The starting design is an antibody Fv modelled against a HicB-like antitoxin domain-containing protein from Archaea.

Target: MNIEMENQLSCNVSIITEKIDDKLVYLARCEELGISDFGDTIEEALKHLKTSLNLLIKYDSSKAEPLKKMQPLFTTRLFL

Starting design: VH: QVQLRESGPGLVKPSQTLSLTCTVSGDSNRESFSDLNWIRQRPGRGLEWIGYIIQNGNTIYNPSLRSRIAISLETAKNQLSLRLSSVSAADTAIYYCARDRKKRHSPFLIRFAAFWGQGTLVTVSS VL: DIQMTQSPSSLSASVGDRVTITCRASHNVLFGLNWYQQKPGKAPKLLIYAADTLQSGVPSRFSGSGSRTDFTLTISSLQPEDFAAYYCQQGLTDPTTFGQGTRLEIK

Modelled complex:
Amino acid sequence: MNIEMENQLSCNVSIITEKIDDKLVYLARCEELGISDFGDTIEEALKHLKTSLNLLIKYDSSKAEPLKKMQPLFTTRLFL
Amino acid sequence: QVQLRESGPGLVKPSQTLSLTCTVSGDSNRESFSDLNWIRQRPGRGLEWIGYIIQNGNTIYNPSLRSRIAISLETAKNQLSLRLSSVSAADTAIYYCARDRKKRHSPFLIRFAAFWGQGTLVTVSS
Amino acid sequence: DIQMTQSPSSLSASVGDRVTITCRASHNVLFGLNWYQQKPGKAPKLLIYAADTLQSGVPSRFSGSGSRTDFTLTISSLQPEDFAAYYCQQGLTDPTTFGQGTRLEIK
Repeated sequence: MNIEMENQLSCNVSIITEKIDDKLVYLARCEELGISDFGDTIEEALKHLKTSLNLLIKYDSSKAEPLKKMQPLFTTRLFL
Repeated sequence: QVQLRESGPGLVKPSQTLSLTCTVSGDSNRESFSDLNWIRQRPGRGLEWIGYIIQNGNTIYNPSLRSRIAISLETAKNQLSLRLSSVSAADTAIYYCARDRKKRHSPFLIRFAAFWGQGTLVTVSS
Repeated sequence: DIQMTQSPSSLSASVGDRVTITCRASHNVLFGLNWYQQKPGKAPKLLIYAADTLQSGVPSRFSGSGSRTDFTLTISSLQPEDFAAYYCQQGLTDPTTFGQGTRLEIK
């Protein structure tokens, strides 16, 4: 379905952690568009980023173009 | 208040590597993801962002310069470094280090350079 | 990359004048636009972030407005210390980009 082609947008997300005053915070960065958001959990950071991306694309559909090539990528930190 | 001070060679010959340092002092602000940036100002061309480094060492570079840039941070000395390789006269500029802040303007996170060093002039000339 | 275009490139005005400088983004940056002042021989200084939020310590005669692609910096009553260069910058997406600057000169 053609709506599914628009709904198959994705981005590669980098998750970065900082510890400030004994509190962990998480930054989620969309690598293709260079837009980021943060949260107190990875889930919250991703939710904020997804909200930002969806709204950005709504206001500027040209931002969807780099996100049309769908190759899943997962990156994480392994703590030793 | 945070204070930033750039230092560097002043004069660099073409094809060499430009190396700069920025000493960060007085920084007691613990805002999340307040990153250190390099920004330059070429004669007649205004301001150009070079890149930033996150506290964990990850770097984000301007794509137009990416192949020639290396930014690093020595946290024990609060010292930011820039190396720009294969310079030409087009790299003659005032180089600034800056610390940014990020603020949510719902739902978006917006970045701005809140604190700037005084800048250091680098001239690329034979 | 998002290109930022300022108008005018230069402007002459008198003390007491109301001054308006505009910035246009090539793509929608929503409210992610910042303004800086730069005096000769000095580093840029943040004036306004997120389109309309005044940085601490900046006089209230400075104000910002606009969203998406069209933004305005206004100085309501020009003072002698306001003769400087002004730059807009989009801070929403990487790479962050600056306008070419507007030089404000005494008439």

Numbering is sequential along each chain. Binder residues are marked VH or VL, and all others are the target's. Every structure here is computed, and each substitution's effect is inferred from a predicted interface rather than measured.

CDR-H3 spans the target's strands and a helix. VH Arg104 forms a salt bridge with Asp37, VH Leu109 lies along Ser36 to Phe38, and VH Pro107 and VH Phe108 meet the helix at Ser52 and Leu55. CDR-H2 rests on Ile16 and Arg29, VL Asp94 pairs with Arg29, and VL Leu30 touches Tyr59.

Q: What happens with VH phenylalanine 33 to proline and VH phenylalanine 108 to isoleucine?

A: The candidate is predicted to bind more tightly and becomes the running best. VH Phe33 has no lasting contact, whereas proline nestles against Val25, Leu27 and Phe38. VH Ile108 keeps Ser52 but gives up Ile35 and Leu55, while VL Leu30 gains Leu55 and Leu56. Better nonpolar packing may explain the result, though neither substitution is tested alone.

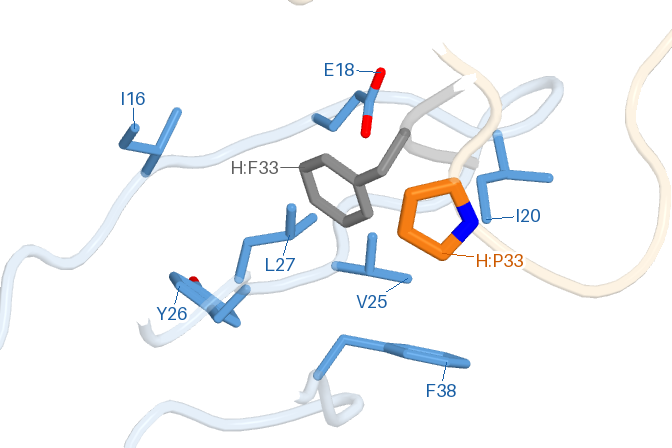
VH phenylalanine 33 to proline near Val25, Leu27 and Phe38, with the old side chain gray, the new one orange and target residues blue. The close-ups each come from a single predicted structure, whose polar contacts are dashed; the text counts only contacts that most of the models share.

Q: How about VH glutamine 55 to aspartate with VH arginine 104 to tyrosine?

A: Computed binding drops sharply, and no reliable pose emerges. In the running best, VH Arg104 pairs with Asp37 and hydrogen-bonds to His48 and the Phe38 backbone, while VH Gln55 lies against Glu18. Tyrosine cannot supply the positive charge, and aspartate may repel Glu18.

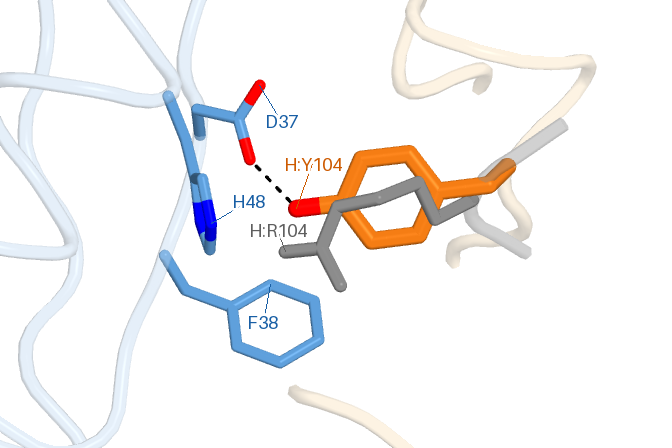
VH arginine 104 to tyrosine, with Asp37, Phe38 and His48.

Q: What comes of VH serine 28 to glycine and VL aspartate 94 to asparagine?

A: The calculation strongly disfavors them and cannot place the binder with confidence. VH Ser28 has no regular contact to lose, but VL Asp94 holds Arg29 by a salt bridge and Gly34 by a backbone hydrogen bond. Asparagine is similar in shape but neutral, making the lost charge a plausible cause.

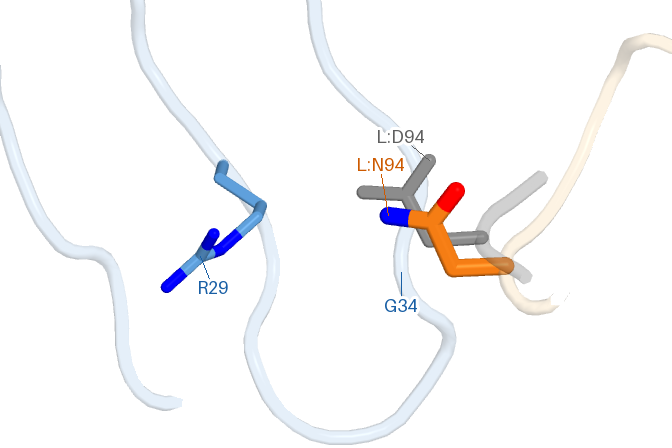
VL aspartate 94 to asparagine, with Arg29 and Gly34.

Q: And VH arginine 104 to serine with VH isoleucine 108 to valine?

A: This is expected to be a much weaker binder, with no dependable pose. Serine has neither arginine's charge for Asp37 nor its reach toward His48, and valine trims the side chain touching Ser52. The lost arginine is probably the greater cost.

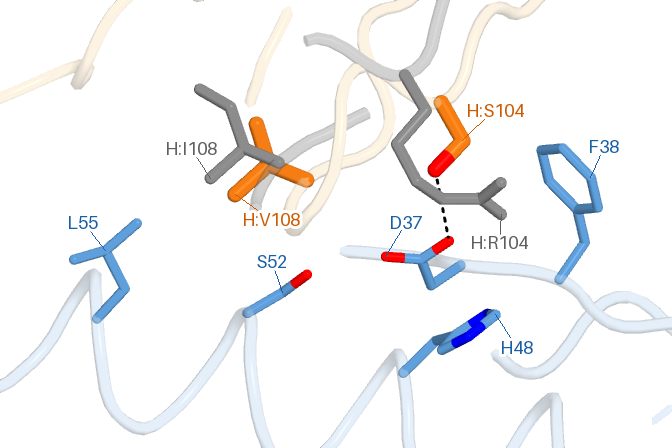
VH arginine 104 to serine and VH isoleucine 108 to valine, with Asp37, His48 and Ser52.

Q: How do VH leucine 109 to isoleucine and VL asparagine 28 to leucine fare?

A: They are expected to reduce affinity greatly, and the placement becomes uncertain. VH Leu109 rests on Asp37 and Phe38, where isoleucine's earlier branching may fit poorly. VL Asn28 hydrogen-bonds to the Tyr59 backbone, which a leucine side chain cannot do.

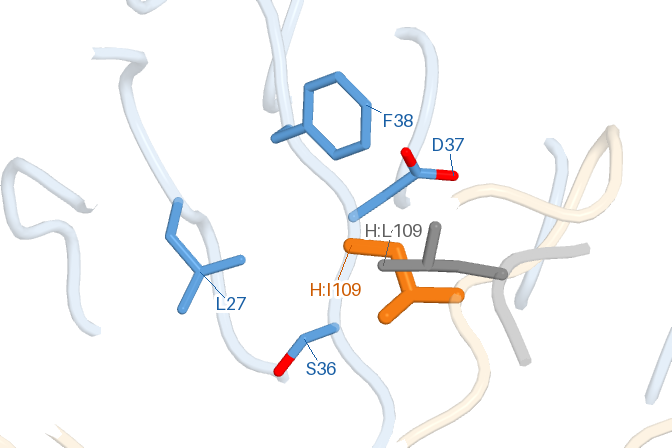
VH leucine 109 to isoleucine, with Ser36, Asp37 and Phe38.

Q: What about VH isoleucine 108 to leucine with VL asparagine 28 to tyrosine?

A: The candidate is predicted to bind more weakly. VH Leu108 adds Leu55, but VL Tyr28 lies against Tyr59 and Asp60 without asparagine's hydrogen bond. VH Pro33 also loses Val25 and Phe38. These losses apparently outweigh the gains, including a salt bridge from VH Lys102 to Glu18.

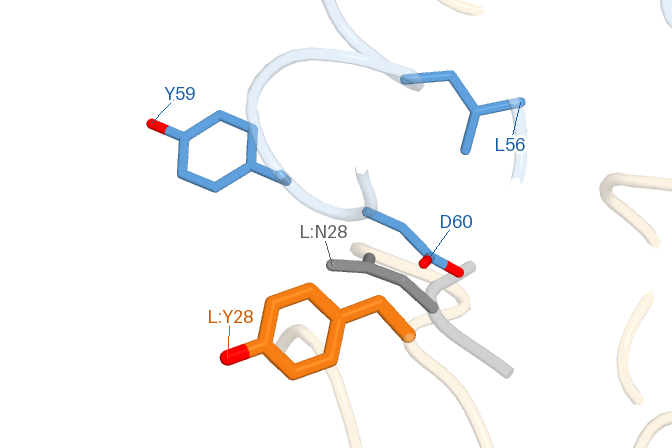
VL asparagine 28 to tyrosine, with Leu56, Tyr59 and Asp60.

Q: What follows from VH asparagine 56 to serine and VH asparagine 58 to tyrosine?

A: Computed binding goes up, and both substitutions join the running best. Each asparagine touches Ile16. VH Ser56 only grazes it, while VH Tyr58 keeps that contact and adds a hydrogen bond to Glu31. A ring tipped with a hydroxyl seems suited to these nonpolar and acidic neighbours, though serine may contribute too.

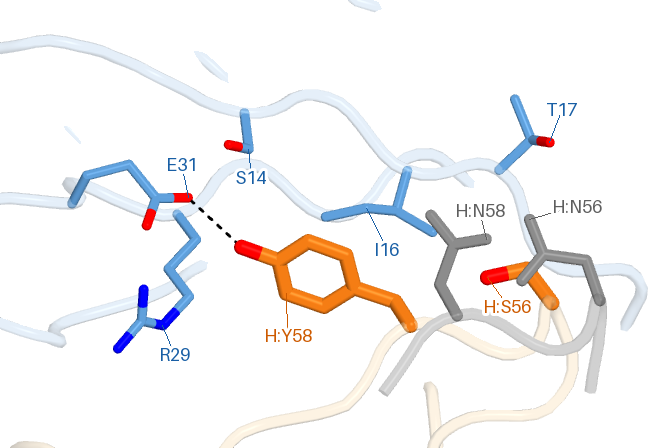
VH asparagine 58 to tyrosine and VH asparagine 56 to serine, with Ile16, Thr17 and Glu31.

Q: What is the effect of VH isoleucine 60 to tryptophan and VL histidine 27 to leucine?

A: The calculation disfavors the pair. VH Ile60 sits against Arg29, which tryptophan hardly reaches despite its size. VL position 27 only skims Asp60 and Lys63 with either residue, so the looser fit at Arg29 is the likelier explanation.

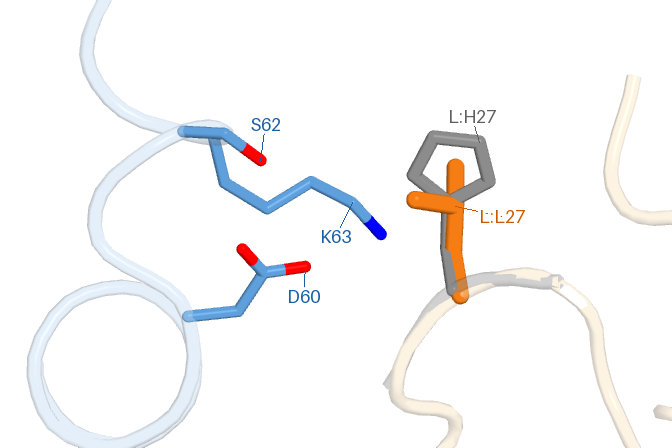
VL histidine 27 to leucine, with Asp60, Ser62 and Lys63.

Q: How does VH tyrosine 52 to phenylalanine do alongside VH leucine 109 to phenylalanine?

A: The candidate is expected to be a weaker binder. VH position 52 loses its faint touch on Arg29. VH Phe109 covers Ser36 as well as Asp37 and Phe38, but VH Arg104 loses its hydrogen bond to the Phe38 backbone and VH Ser32 leaves Phe38. The larger ring may crowd its neighbours.

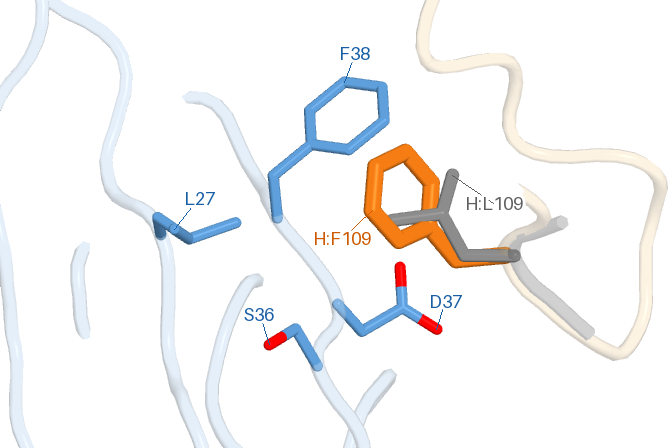
VH leucine 109 to phenylalanine, with Leu27, Ser36 and Phe38.

Q: What of VH arginine 30 to leucine with VL leucine 92 to glycine?

A: Computed binding falls steeply. VH Arg30 pairs with Glu18 and lies on Ile20, whereas leucine loses the salt bridge and merely brushes Ile20. VL Leu92 covers Ile35, which glycine scarcely touches without a side chain. Either loss could matter.

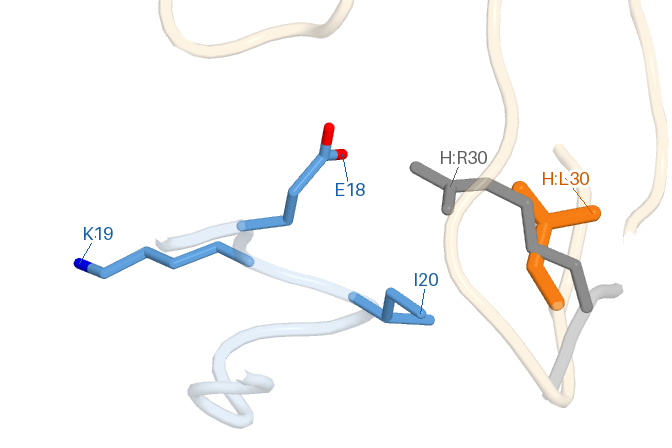
VH arginine 30 to leucine, with Glu18, Lys19 and Ile20.

Q: How do VL asparagine 28 to serine and VL aspartate 94 to glycine compare?

A: Far weaker binding is predicted, without a trustworthy pose. Serine may be too short for asparagine's hydrogen bond to Tyr59, and glycine offers Arg29 no charge.

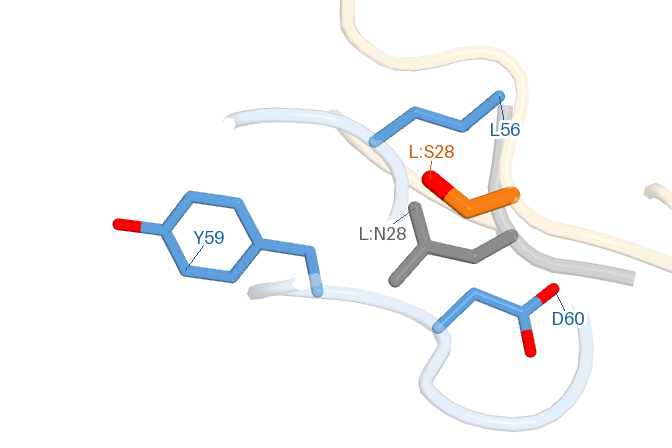
VL asparagine 28 to serine, with Leu56, Tyr59 and Asp60.

Q: What results from VH arginine 104 to histidine and VL threonine 93 to tyrosine?

A: They are expected to reduce affinity. VH His104 hydrogen-bonds to Asp37 but lacks the salt bridge and the bonds to Phe38 and His48. VL Tyr93 turns threonine's marginal contacts into packing against Ile35, Leu56 and Lys63, apparently too little to compensate.

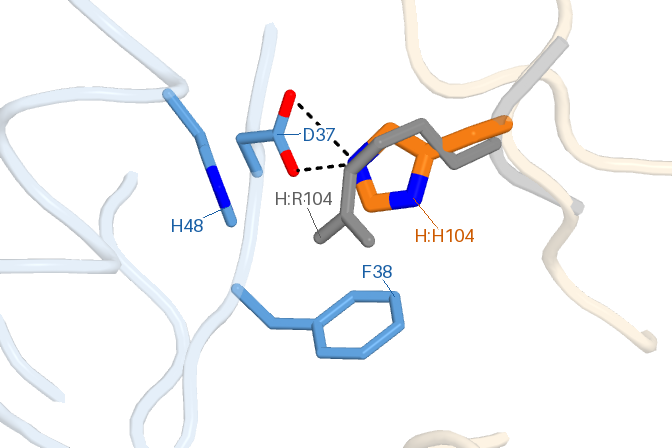
VH arginine 104 to histidine, with Asp37, Phe38 and His48.

Q: And VL threonine 93 to lysine with VL aspartate 94 to serine?

A: The calculation heavily disfavors this candidate and leaves its pose unresolved. VL Thr93 only brushes Leu33 to Ile35. Adding a positive charge there while removing Arg29's acidic partner probably makes the loop a poor electrostatic match.

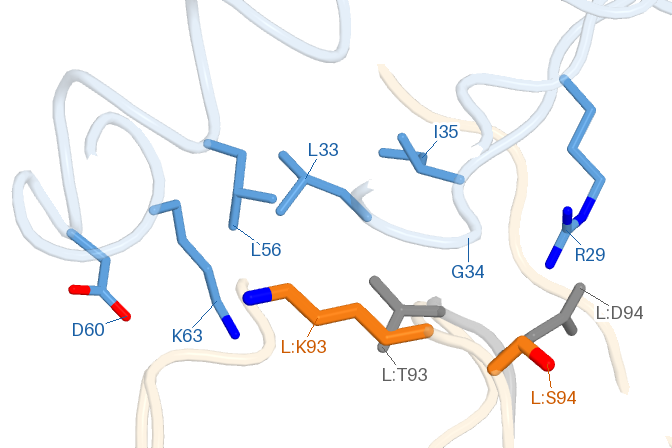
VL threonine 93 to lysine and VL aspartate 94 to serine, laid onto the earlier design's pose near Arg29, Gly34 and Ile35.

Q: What if VH leucine 109 to phenylalanine accompanies VL aspartate 94 to serine?

A: The candidate is predicted to bind much more weakly, with no convincing pose. VH Phe109 still docks against Phe38 in the earlier candidate that keeps VL Asp94, which points to the missing salt bridge with Arg29 as the larger problem.

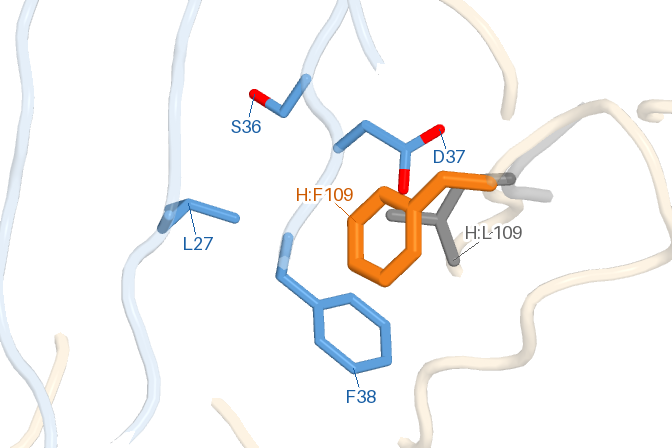
VH leucine 109 to phenylalanine, with Ser36, Asp37 and Phe38.

Q: What do VH serine 32 to glutamine and VH tyrosine 58 to arginine do?

A: Computed binding goes down. VH Gln32 touches Phe38 just as serine does. VH Arg58 forms a salt bridge with Glu31 but abandons Ile16 and brings its positive charge close to Arg29, likely an unfavorable trade.

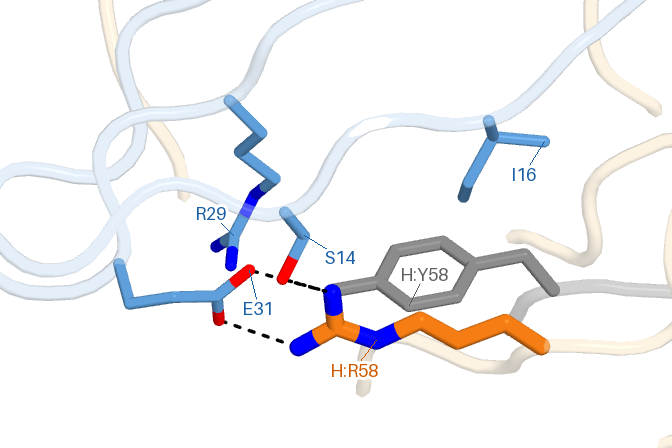
VH tyrosine 58 to arginine, with Ile16, Arg29 and Glu31.

Q: How does VH glutamine 55 to asparagine fare with VL proline 95 to glutamate?

A: The pair is expected to enhance affinity and is carried forward. The shorter VH Asn55 loses a hydrogen bond to the Lys19 backbone and only grazes Glu18. VL Pro95 has no persistent contact, but glutamate joins VL Asp94 in pairing with Arg29, plausibly driving the gain. VL Asp94 also gains a hydrogen bond to Ser36.

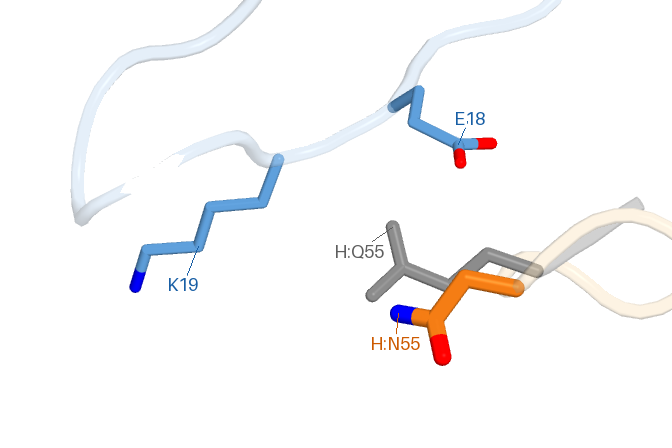
VH glutamine 55 to asparagine, with Glu18 and Lys19.

That candidate is the best overall. It carries VH Pro33, Asn55, Ser56, Tyr58 and Ile108 together with VL Glu95. The calculation favors it far above the start, with moderate confidence in its interface.

Final design: VH: QVQLRESGPGLVKPSQTLSLTCTVSGDSNRESPSDLNWIRQRPGRGLEWIGYIINSGYTIYNPSLRSRIAISLETAKNQLSLRLSSVSAADTAIYYCARDRKKRHSPILIRFAAFWGQGTLVTVSS VL: DIQMTQSPSSLSASVGDRVTITCRASHNVLFGLNWYQQKPGKAPKLLIYAADTLQSGVPSRFSGSGSRTDFTLTISSLQPEDFAAYYCQQGLTDETTFGQGTRLEIK

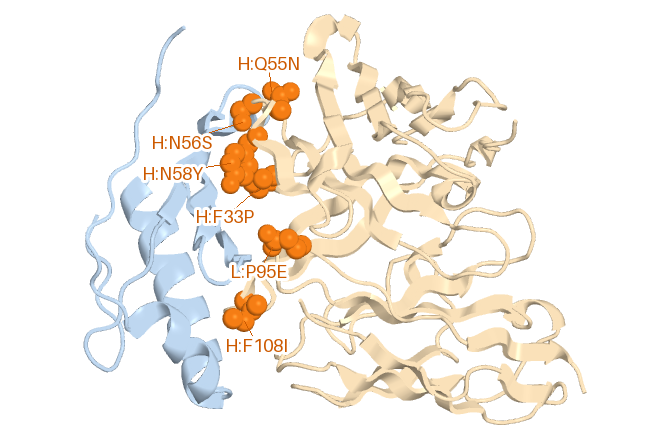
The whole final complex, with the target pale blue, the binder pale orange and side chains that differ from the start as orange spheres.

Because substitutions come in pairs, single-position preferences remain inferences. The predictions favor acidic side chains at VL 94 and 95 facing Arg29, and arginine at VH 104 for Asp37, Phe38 and His48. They favor tyrosine at VH 58 between Ile16 and Glu31, and asparagine at VL 28 for the Tyr59 backbone. Compact nonpolar residues complete the interface: VH Pro33 and VH Leu109 at Phe38, VH Pro107 and VH Ile108 on the helix, VH Ile60 at Arg29, and VL Leu92 at Ile35.

They argue against removing the charge at VH 104, VL 94 or possibly VH 30, placing positive charge near Arg29, and putting bulky rings at VH 60 or VH 109.